# Designing a nanobody against a Nitrosomonas TIR domain

The target is a TIR domain-containing protein from Nitrosomonas, possibly just one domain of it. The site spans helices, loops and a short strand, mixing aromatic and charged side chains.

Target sequence: MATKLFLSHAHDEAEFALKFADWLEVAFSRSVEVICTSRPSHRIGSGHMVTTGIMKHLRDSKVALSLLTPHGVSNPWLFYEMGAAHALELVFIPCLARGSRFSDLPPQAWEYQGAELYSDADLAKFVRDLAHILKLECPKMIHAKAILGILSSEAV

Starting nanobody: QVQLQESGGGLVQAGGSLRLSCAASGSTSSIFITGWYRQAPGKEREQVAGINSYGSTRYADSVKGRFTISRDNDTVYLQMNSLKPEDTAVYYCAATLQYSSGSGGRAKYWGQGTQVTVSS

Co-folded model of the target and the binder:
Amino acid sequence: MATKLFLSHAHDEAEFALKFADWLEVAFSRSVEVICTSRPSHRIGSGHMVTTGIMKHLRDSKVALSLLTPHGVSNPWLFYEMGAAHALELVFIPCLARGSRFSDLPPQAWEYQGAELYSDADLAKFVRDLAHILKLECPKMIHAKAILGILSSEAV
Amino acid sequence: QVQLQESGGGLVQAGGSLRLSCAASGSTSSIFITGWYRQAPGKEREQVAGINSYGSTRYADSVKGRFTISRDNDTVYLQMNSLKPEDTAVYYCAATLQYSSGSGGRAKYWGQGTQVTVSS
């Protein structure tokens, strides 16, 4: 069974989030399933509240990742996700991309290991840390250059 | 048990400098020192500076440009320059369990604190 992890993202960044999710799943040879509401198989059904559907996905996951661009770090939804992950005893990882920095995070998020995904070395560390948290074998090849162009592109 | 030890506090005149250090002792293999907090009398403890495992840093607005956090091996430092009387407080280092599953960074360890007093 694939280990599940949740990926949150701003709704207007679905294409970016899907590419990141796909990259992660490939990096782990599909031993990880990234739960992302931008995918048809993970979409919240008609007639359900978004918050209820997100909580179900979080309960099914081992780790909650939050993909945070400059727009995302200012979004109050970040606090909801942090609170939910805390209550469910999930590891919560802010994933900073497209110009966001650890220093842009609100003070409540300073205690999390915010991953700045802008270099080969930082991506390798992120994957290594994630493998450790999930108790999976660390990938030997992660194809960092394939995703870095997308992660480092300035959001418009 | 893990113990965090702060050092480097003291009395200094306004405009002066101090360098705080924090190290862990005991069973340290999973401990990650995350930064510095301070608490003035009658006030709530506030975050002053943070540093993550990637080396990224963060500062409270009140200390930006004056304070610098750094890590050398397992020791974390706070260089405090251009000190003001408003910086007078007990300074605490904080740590969490590195790569903790299930804790989500919730486990927090505190030092005993070191007094910093800035006279005018």

Numbering is sequential along each chain, without an antibody scheme. All structures and binding outcomes here are computed predictions, and none comes from an experiment.

Of the nanobody's three binding loops, CDR1 initially meets target Gln113, CDR2 reaches from target Phe102 to Lys125, and CDR3 touches target His86, Asp129 and His132. Each round replaces nanobody residues in the parent, the best design so far.

## Round 1: Ser53Arg/Tyr54Trp

Q: In CDR2, Ser53 hydrogen-bonds to target Gln113 and Lys125, while Tyr54 rests against Gly114, Ala115, Asp122 and Lys125. What does Ser53Arg/Tyr54Trp do?

A: The modelled interaction gets much weaker. No reliable binding arrangement emerges; the added bulk may crowd the site.

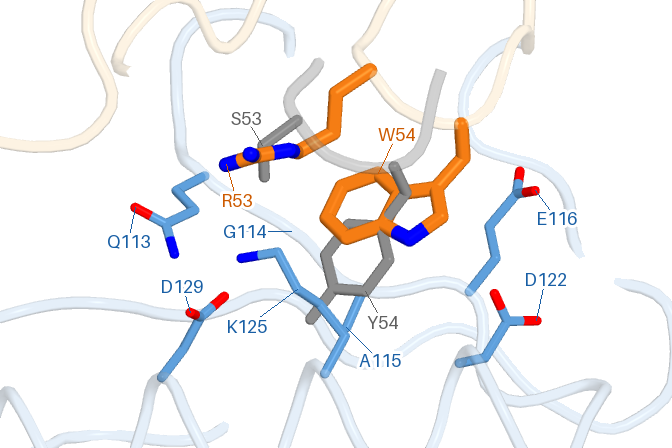
Ser53Arg/Tyr54Trp near target Gln113, Asp122 and Lys125, with old side chains gray, new ones orange and target residues blue. Only one of the repeated predictions is pictured each time, with dashes for its possible hydrogen bonds; only those that persist from model to model count as bonds in the text.

## Round 2: Ser101Pro/Gly105Ser

Q: In CDR3, Ser101 grazes target Val91 and Gly105 has no steady partner. How does Ser101Pro/Gly105Ser fare?

A: A predicted gain makes this the parent. Pro101 lies against target Glu89 and Val91, Ser105 brushes Glu111, and nanobody Tyr99 trades target His132 for Val91 and Ile93. Either replacement may help by stiffening the loop.

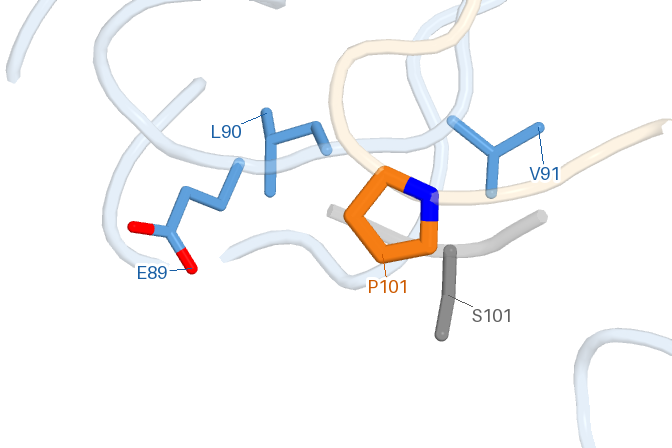
Ser101Pro beside target Glu89, Leu90 and Val91.

## Round 3: Ser53Arg/Arg106Lys

Q: Ser53 bonds to target Gln113 and Lys125, and CDR3's Arg106 now skims Glu111. What follows from Ser53Arg/Arg106Lys?

A: The predicted loss is large. Arg53 sits near target Lys125, Lys106 finds no lasting contact, and the nanobody shifts. Repulsion between positive charges plausibly contributes.

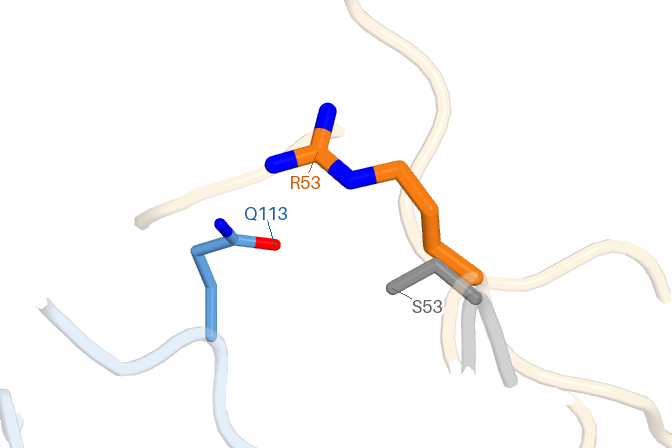
Ser53Arg beside target Gln113.

## Round 4: Asn52Asp/Ser56Thr/Arg58Gln

Q: CDR2's Asn52, Ser56 and Arg58 all touch target Phe102. Asn52 also bonds to the target's Gly114 backbone and Ser56 to Glu116, while Arg58 meets Ser103 and Trp110. What about Asn52Asp/Ser56Thr/Arg58Gln?

A: Predicted binding falls sharply. The nanobody cannot be placed with confidence, leaving the cause unresolved.

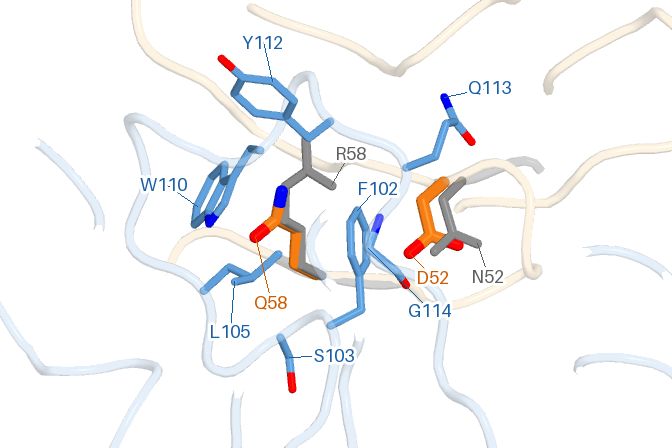
Asn52Asp and Arg58Gln overlaid on the parent's pose, near target Phe102, Trp110 and Gly114.

## Round 5: Ser53Ala/Gln98Lys

Q: Ser53 bonds to target Lys125 and Gln113, and CDR3's Gln98 leans on the latter. What does Ser53Ala/Gln98Lys bring?

A: It brings a large predicted loss, with no dependable pose. Either the missing hydroxyl or the added charge could be responsible.

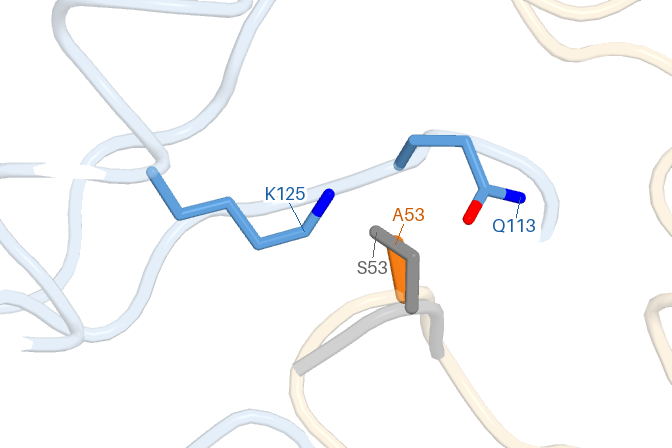
Ser53Ala near target Gln113 and Lys125.

## Round 6: Tyr54His

Q: Tyr54 lies against target Ala115, Asp122 and Lys125. How does a different ring, Tyr54His, perform?

A: The modelled interaction becomes far weaker, and its geometry uncertain. Histidine's smaller, more polar ring probably fills this spot less well.

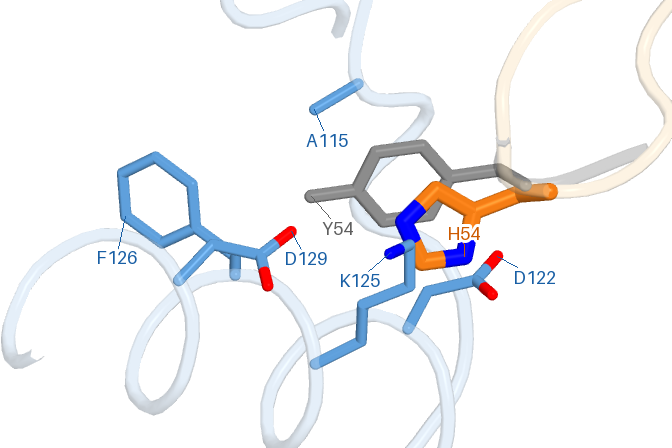
Tyr54His overlaid on the parent's pose, near target Ala115, Asp122 and Lys125.

## Round 7: Ser53Asp/Pro101Met

Q: Ser53 bonds to target Gln113 and Lys125, while Pro101 contacts Glu89 and Val91. What happens with Ser53Asp/Pro101Met?

A: A large predicted loss follows, without a trustworthy pose. Aspartate might seem suited to target Lys125, but it may fit poorly, or CDR3 may miss proline's rigidity.

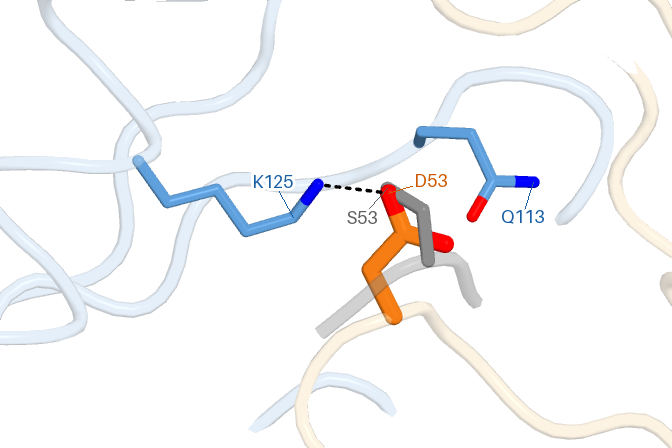
Ser53Asp near target Gln113 and Lys125.

## Round 8: Arg58Gly

Q: Arg58 rests on target Phe102, Ser103 and Trp110. What if Arg58Gly removes its side chain?

A: The modelled interaction gets much stronger, and this becomes the parent. Gly58 hardly reaches that patch, but nanobody Arg106 and Lys108 gain salt bridges to target Glu89 and Glu111, respectively. Clearing a bulky charge may let the nanobody settle better, despite losing its Ser56 bond to target Glu116.

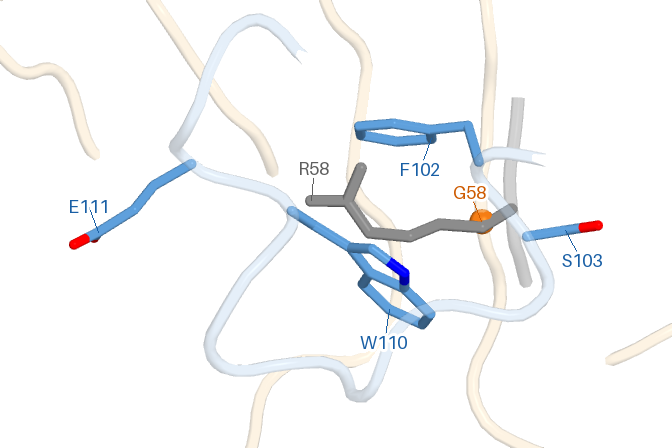
Arg58Gly near target Phe102, Ser103 and Trp110.

## Round 9: Tyr54Arg

Q: Tyr54 touches target Gly114, Ala115, Asp122 and Lys125, and now bonds to the Phe126 backbone. How does Tyr54Arg compare?

A: It gives a predicted loss. Arg54 forms salt bridges with target Glu116 and Asp122, but nanobody Asn52 and Ser53 lose their bonds to target Gly114 and Lys125. Charge pairing apparently cannot make up for tyrosine's fit.

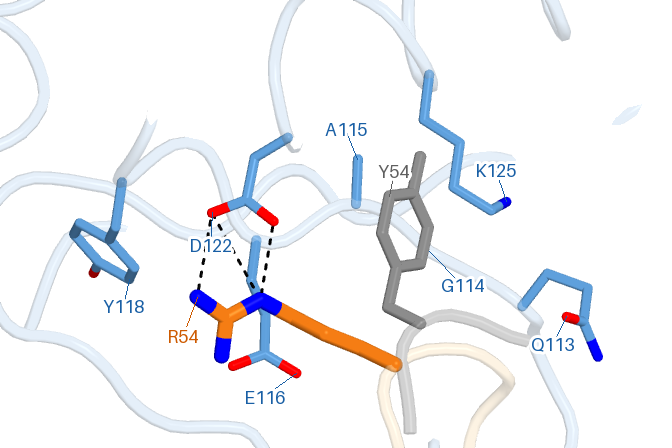
Tyr54Arg near target Glu116, Asp122 and Lys125.

## Round 10: Phe32Tyr/Ile33Leu/Thr96Ile

Q: In CDR1, Phe32 contacts target Gln113 and Ile33 lacks a steady partner; CDR3's Thr96 grazes target Glu111. What does Phe32Tyr/Ile33Leu/Thr96Ile do?

A: Modelled binding strengthens, and all three carry forward. In a shifted pose, Tyr32 bonds to the target backbone at Tyr112 and Gly114, Leu33 meets Trp110 and Glu111, and Ile96 meets Glu111. Framework Gln47 gains bonds to the target's Pro107 and Gln108 backbone. The new hydroxyl and closer packing may both help, though their shares are unknown.

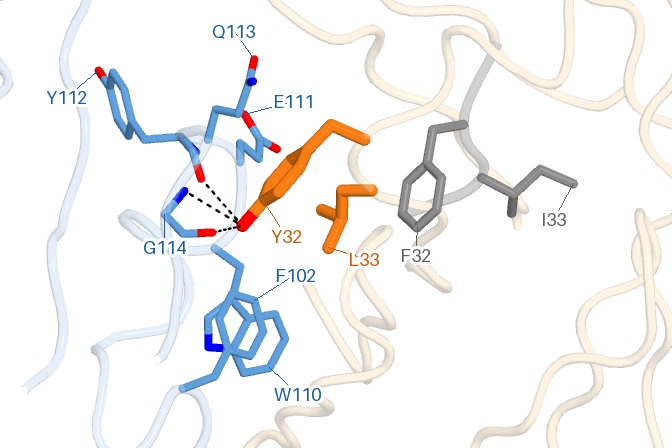
Phe32Tyr and Ile33Leu near target Trp110, Tyr112 and Gly114.

## Round 11: Tyr32Asp/Gly58Gln/Tyr99His

Q: Tyr32 holds the target's Tyr112 and Gly114 backbone, and Gly58 skims the Trp110 patch. CDR3's Tyr99 contacts target Val91, Gln113 and Ile133 and bonds to the Phe92 backbone. What comes of Tyr32Asp/Gly58Gln/Tyr99His?

A: The modelled interaction weakens greatly. Gln58 bonds to target Trp110, but Asp32 retains only Gln113 and His99 loses the Phe92 bond. The shorter side chains probably cannot reach the tyrosines' backbone partners.

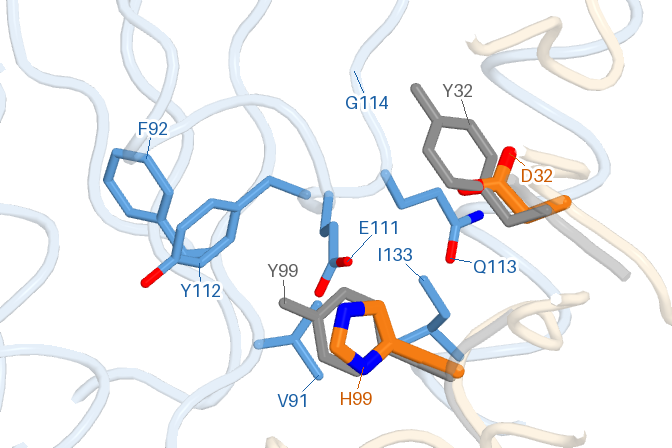
Tyr32Asp and Tyr99His near target Phe92, Tyr112 and Gln113.

## Round 12: Tyr32Leu

Q: Tyr32 lies along target Tyr112, Gln113 and Gly114. What does Tyr32Leu do alone?

A: Predicted binding weakens. Leu32 merely brushes target Gln113, without backbone bonds, and nanobody Leu33 leaves target Trp110. This suggests that tyrosine's reach and hydroxyl matter.

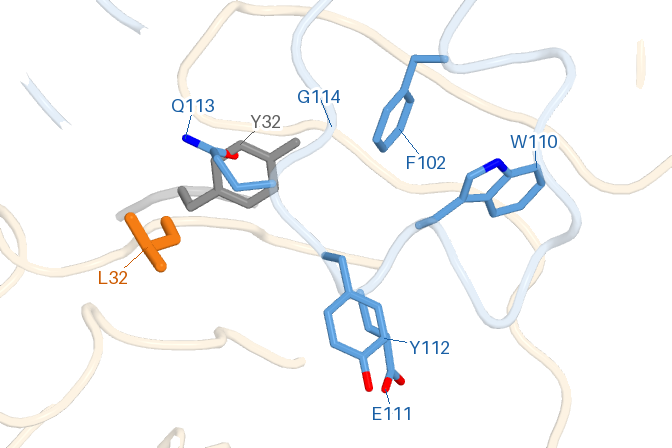
Tyr32Leu near target Tyr112, Gln113 and Gly114.

## Round 13: Leu33Ile/Gly58Arg/Gln98Leu

Q: Leu33 contacts target Trp110 and Glu111, Gly58 skims the Trp110 patch, and Gln98 grazes Gln113, Asp129 and His132. How does Leu33Ile/Gly58Arg/Gln98Leu fare?

A: The result is a large predicted loss. Arg58 meets target Phe102 and Trp110, and Leu98 meets Asp129 and His132, but Ile33 loses Trp110 and Tyr32 loses Tyr112. Round 8 makes the restored arginine a likely contributor.

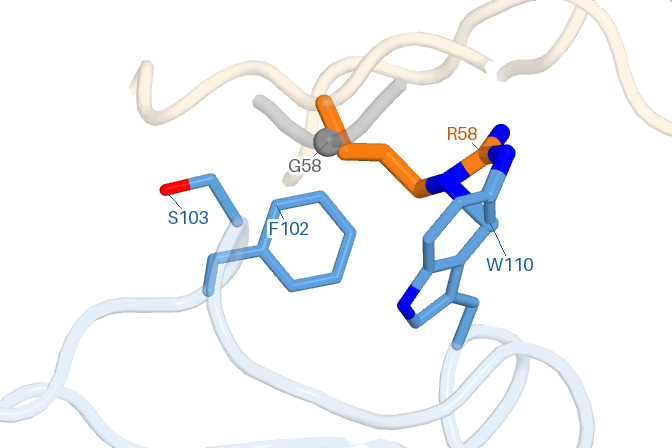
Gly58Arg near target Phe102, Ser103 and Trp110.

## Round 14: Tyr54Phe/Tyr99Ile

Q: Tyr54 and Tyr99 bond to the target backbone at Phe126 and Phe92, respectively. What follows from Tyr54Phe/Tyr99Ile?

A: Modelled binding is far weaker. Phe54 stays packed but lacks the bonding hydroxyl, Ile99 loses steady contact, and nanobody Tyr32 loses its backbone bonds. Either replacement could account for the drop.

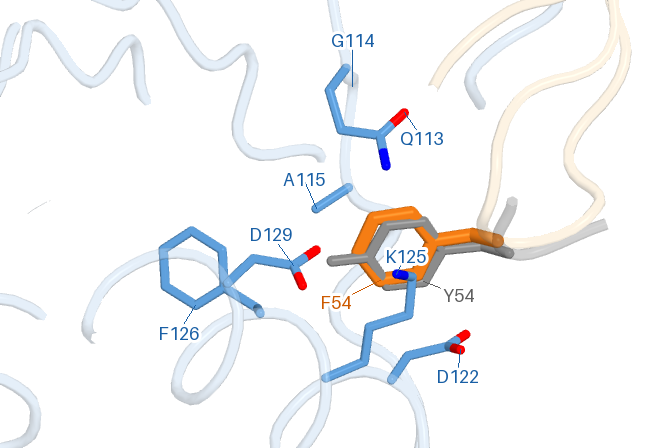
Tyr54Phe near target Ala115, Lys125 and Phe126.

## Round 15: Ser103Lys

Q: The nanobody's Ser103, in CDR3, lightly touches target Val91. What does Ser103Lys do?

A: Predicted binding is essentially unchanged, so the parent stays. Lys103 also just grazes target Val91, suggesting a peripheral position.

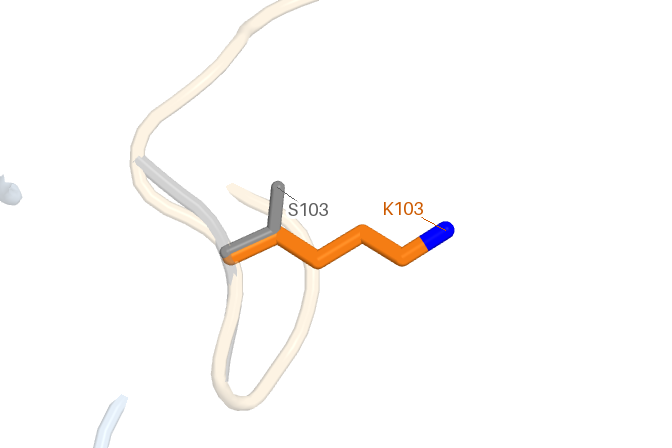
Ser103Lys, with no target residue close enough to draw.

## Round 16: Asn52Asp/Arg106Ile

Q: Asn52 contacts target Phe102, while Arg106 lies against target Glu111 and Tyr112 and bonds to the former's backbone. What about Asn52Asp/Arg106Ile?

A: A steep predicted loss leaves no reliable pose. A negative charge beside target Phe102 may be costly, as may losing arginine's bond.

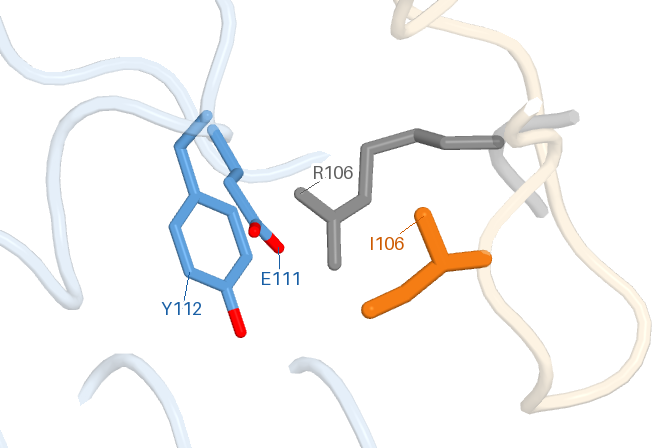
Arg106Ile overlaid on the parent's pose, near target Glu111 and Tyr112.

## Round 17: Leu33Arg/Asn52Leu/Gly58Val

Q: Leu33 meets target Trp110 and Glu111, Asn52 meets Phe102, and Gly58 skims both rings. How does Leu33Arg/Asn52Leu/Gly58Val perform?

A: The modelled interaction gets much weaker. All three new residues contact this patch, with Arg33 bonding to the target's Trp110 backbone, yet nanobody Tyr32 and Ser53 lose bonds to target Tyr112 and Lys125. Extra bulk may displace these neighbours.

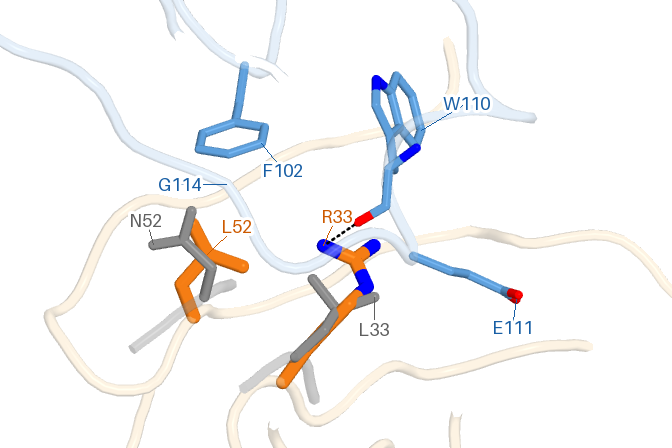
Leu33Arg and Asn52Leu near target Phe102, Trp110 and Glu111.

## Round 18: Pro101Thr/Arg106Gly

Q: Pro101 now rests on target His132 and Lys135, and Arg106 on Glu111 and Tyr112. What does Pro101Thr/Arg106Gly bring?

A: There is a predicted loss. Thr101 bonds to the target's His132 backbone, but Gly106 has no steady partner, and nanobody Tyr32 and Ser53 lose bonds. A looser CDR3 may be the cause.

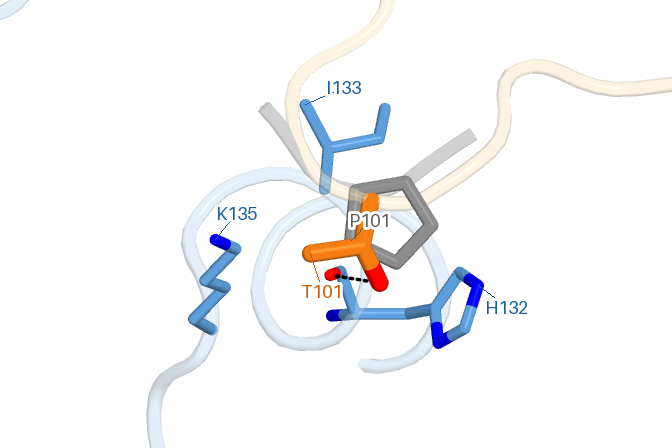
Pro101Thr near target His132, Ile133 and Lys135.

## What this target wants

The best design comes from round 10. It carries Phe32Tyr/Ile33Leu/Arg58Gly/Thr96Ile/Ser101Pro/Gly105Ser, a large predicted gain over the start.

Final nanobody: QVQLQESGGGLVQAGGSLRLSCAASGSTSSIYLTGWYRQAPGKEREQVAGINSYGSTGYADSVKGRFTISRDNDTVYLQMNSLKPEDTAVYYCAAILQYSPGSGSRAKYWGQGTQVTVSS

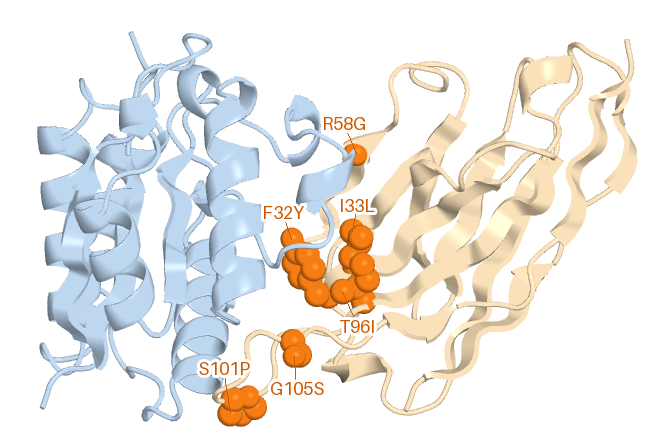
The final complex, with the target pale blue, the nanobody pale orange and changed side chains as orange spheres.

The predictions favor tyrosines at nanobody positions 32, 54 and 99, each combining packing with hydrogen bonding to the target backbone. Single replacements support the first two; Tyr99 changes only alongside other residues.

Around target Phe102 and Trp110, they favor glycine at nanobody position 58 and, less certainly, hydrophobic Leu33 and neutral Asn52. Small, polar Ser53 appears to suit target Lys125. Target Glu111 is surrounded by nanobody Tyr37, Gln47, Ile96 and the positively charged Arg106 and Lys108, while Pro101 may steady CDR3.

The predictions disfavor replacing those tyrosines, putting arginine at position 58, and combinations that add bulk or charge to CDR2. A new local contact, even a salt bridge, can accompany weaker modelled binding when neighbouring hydrogen bonds are lost.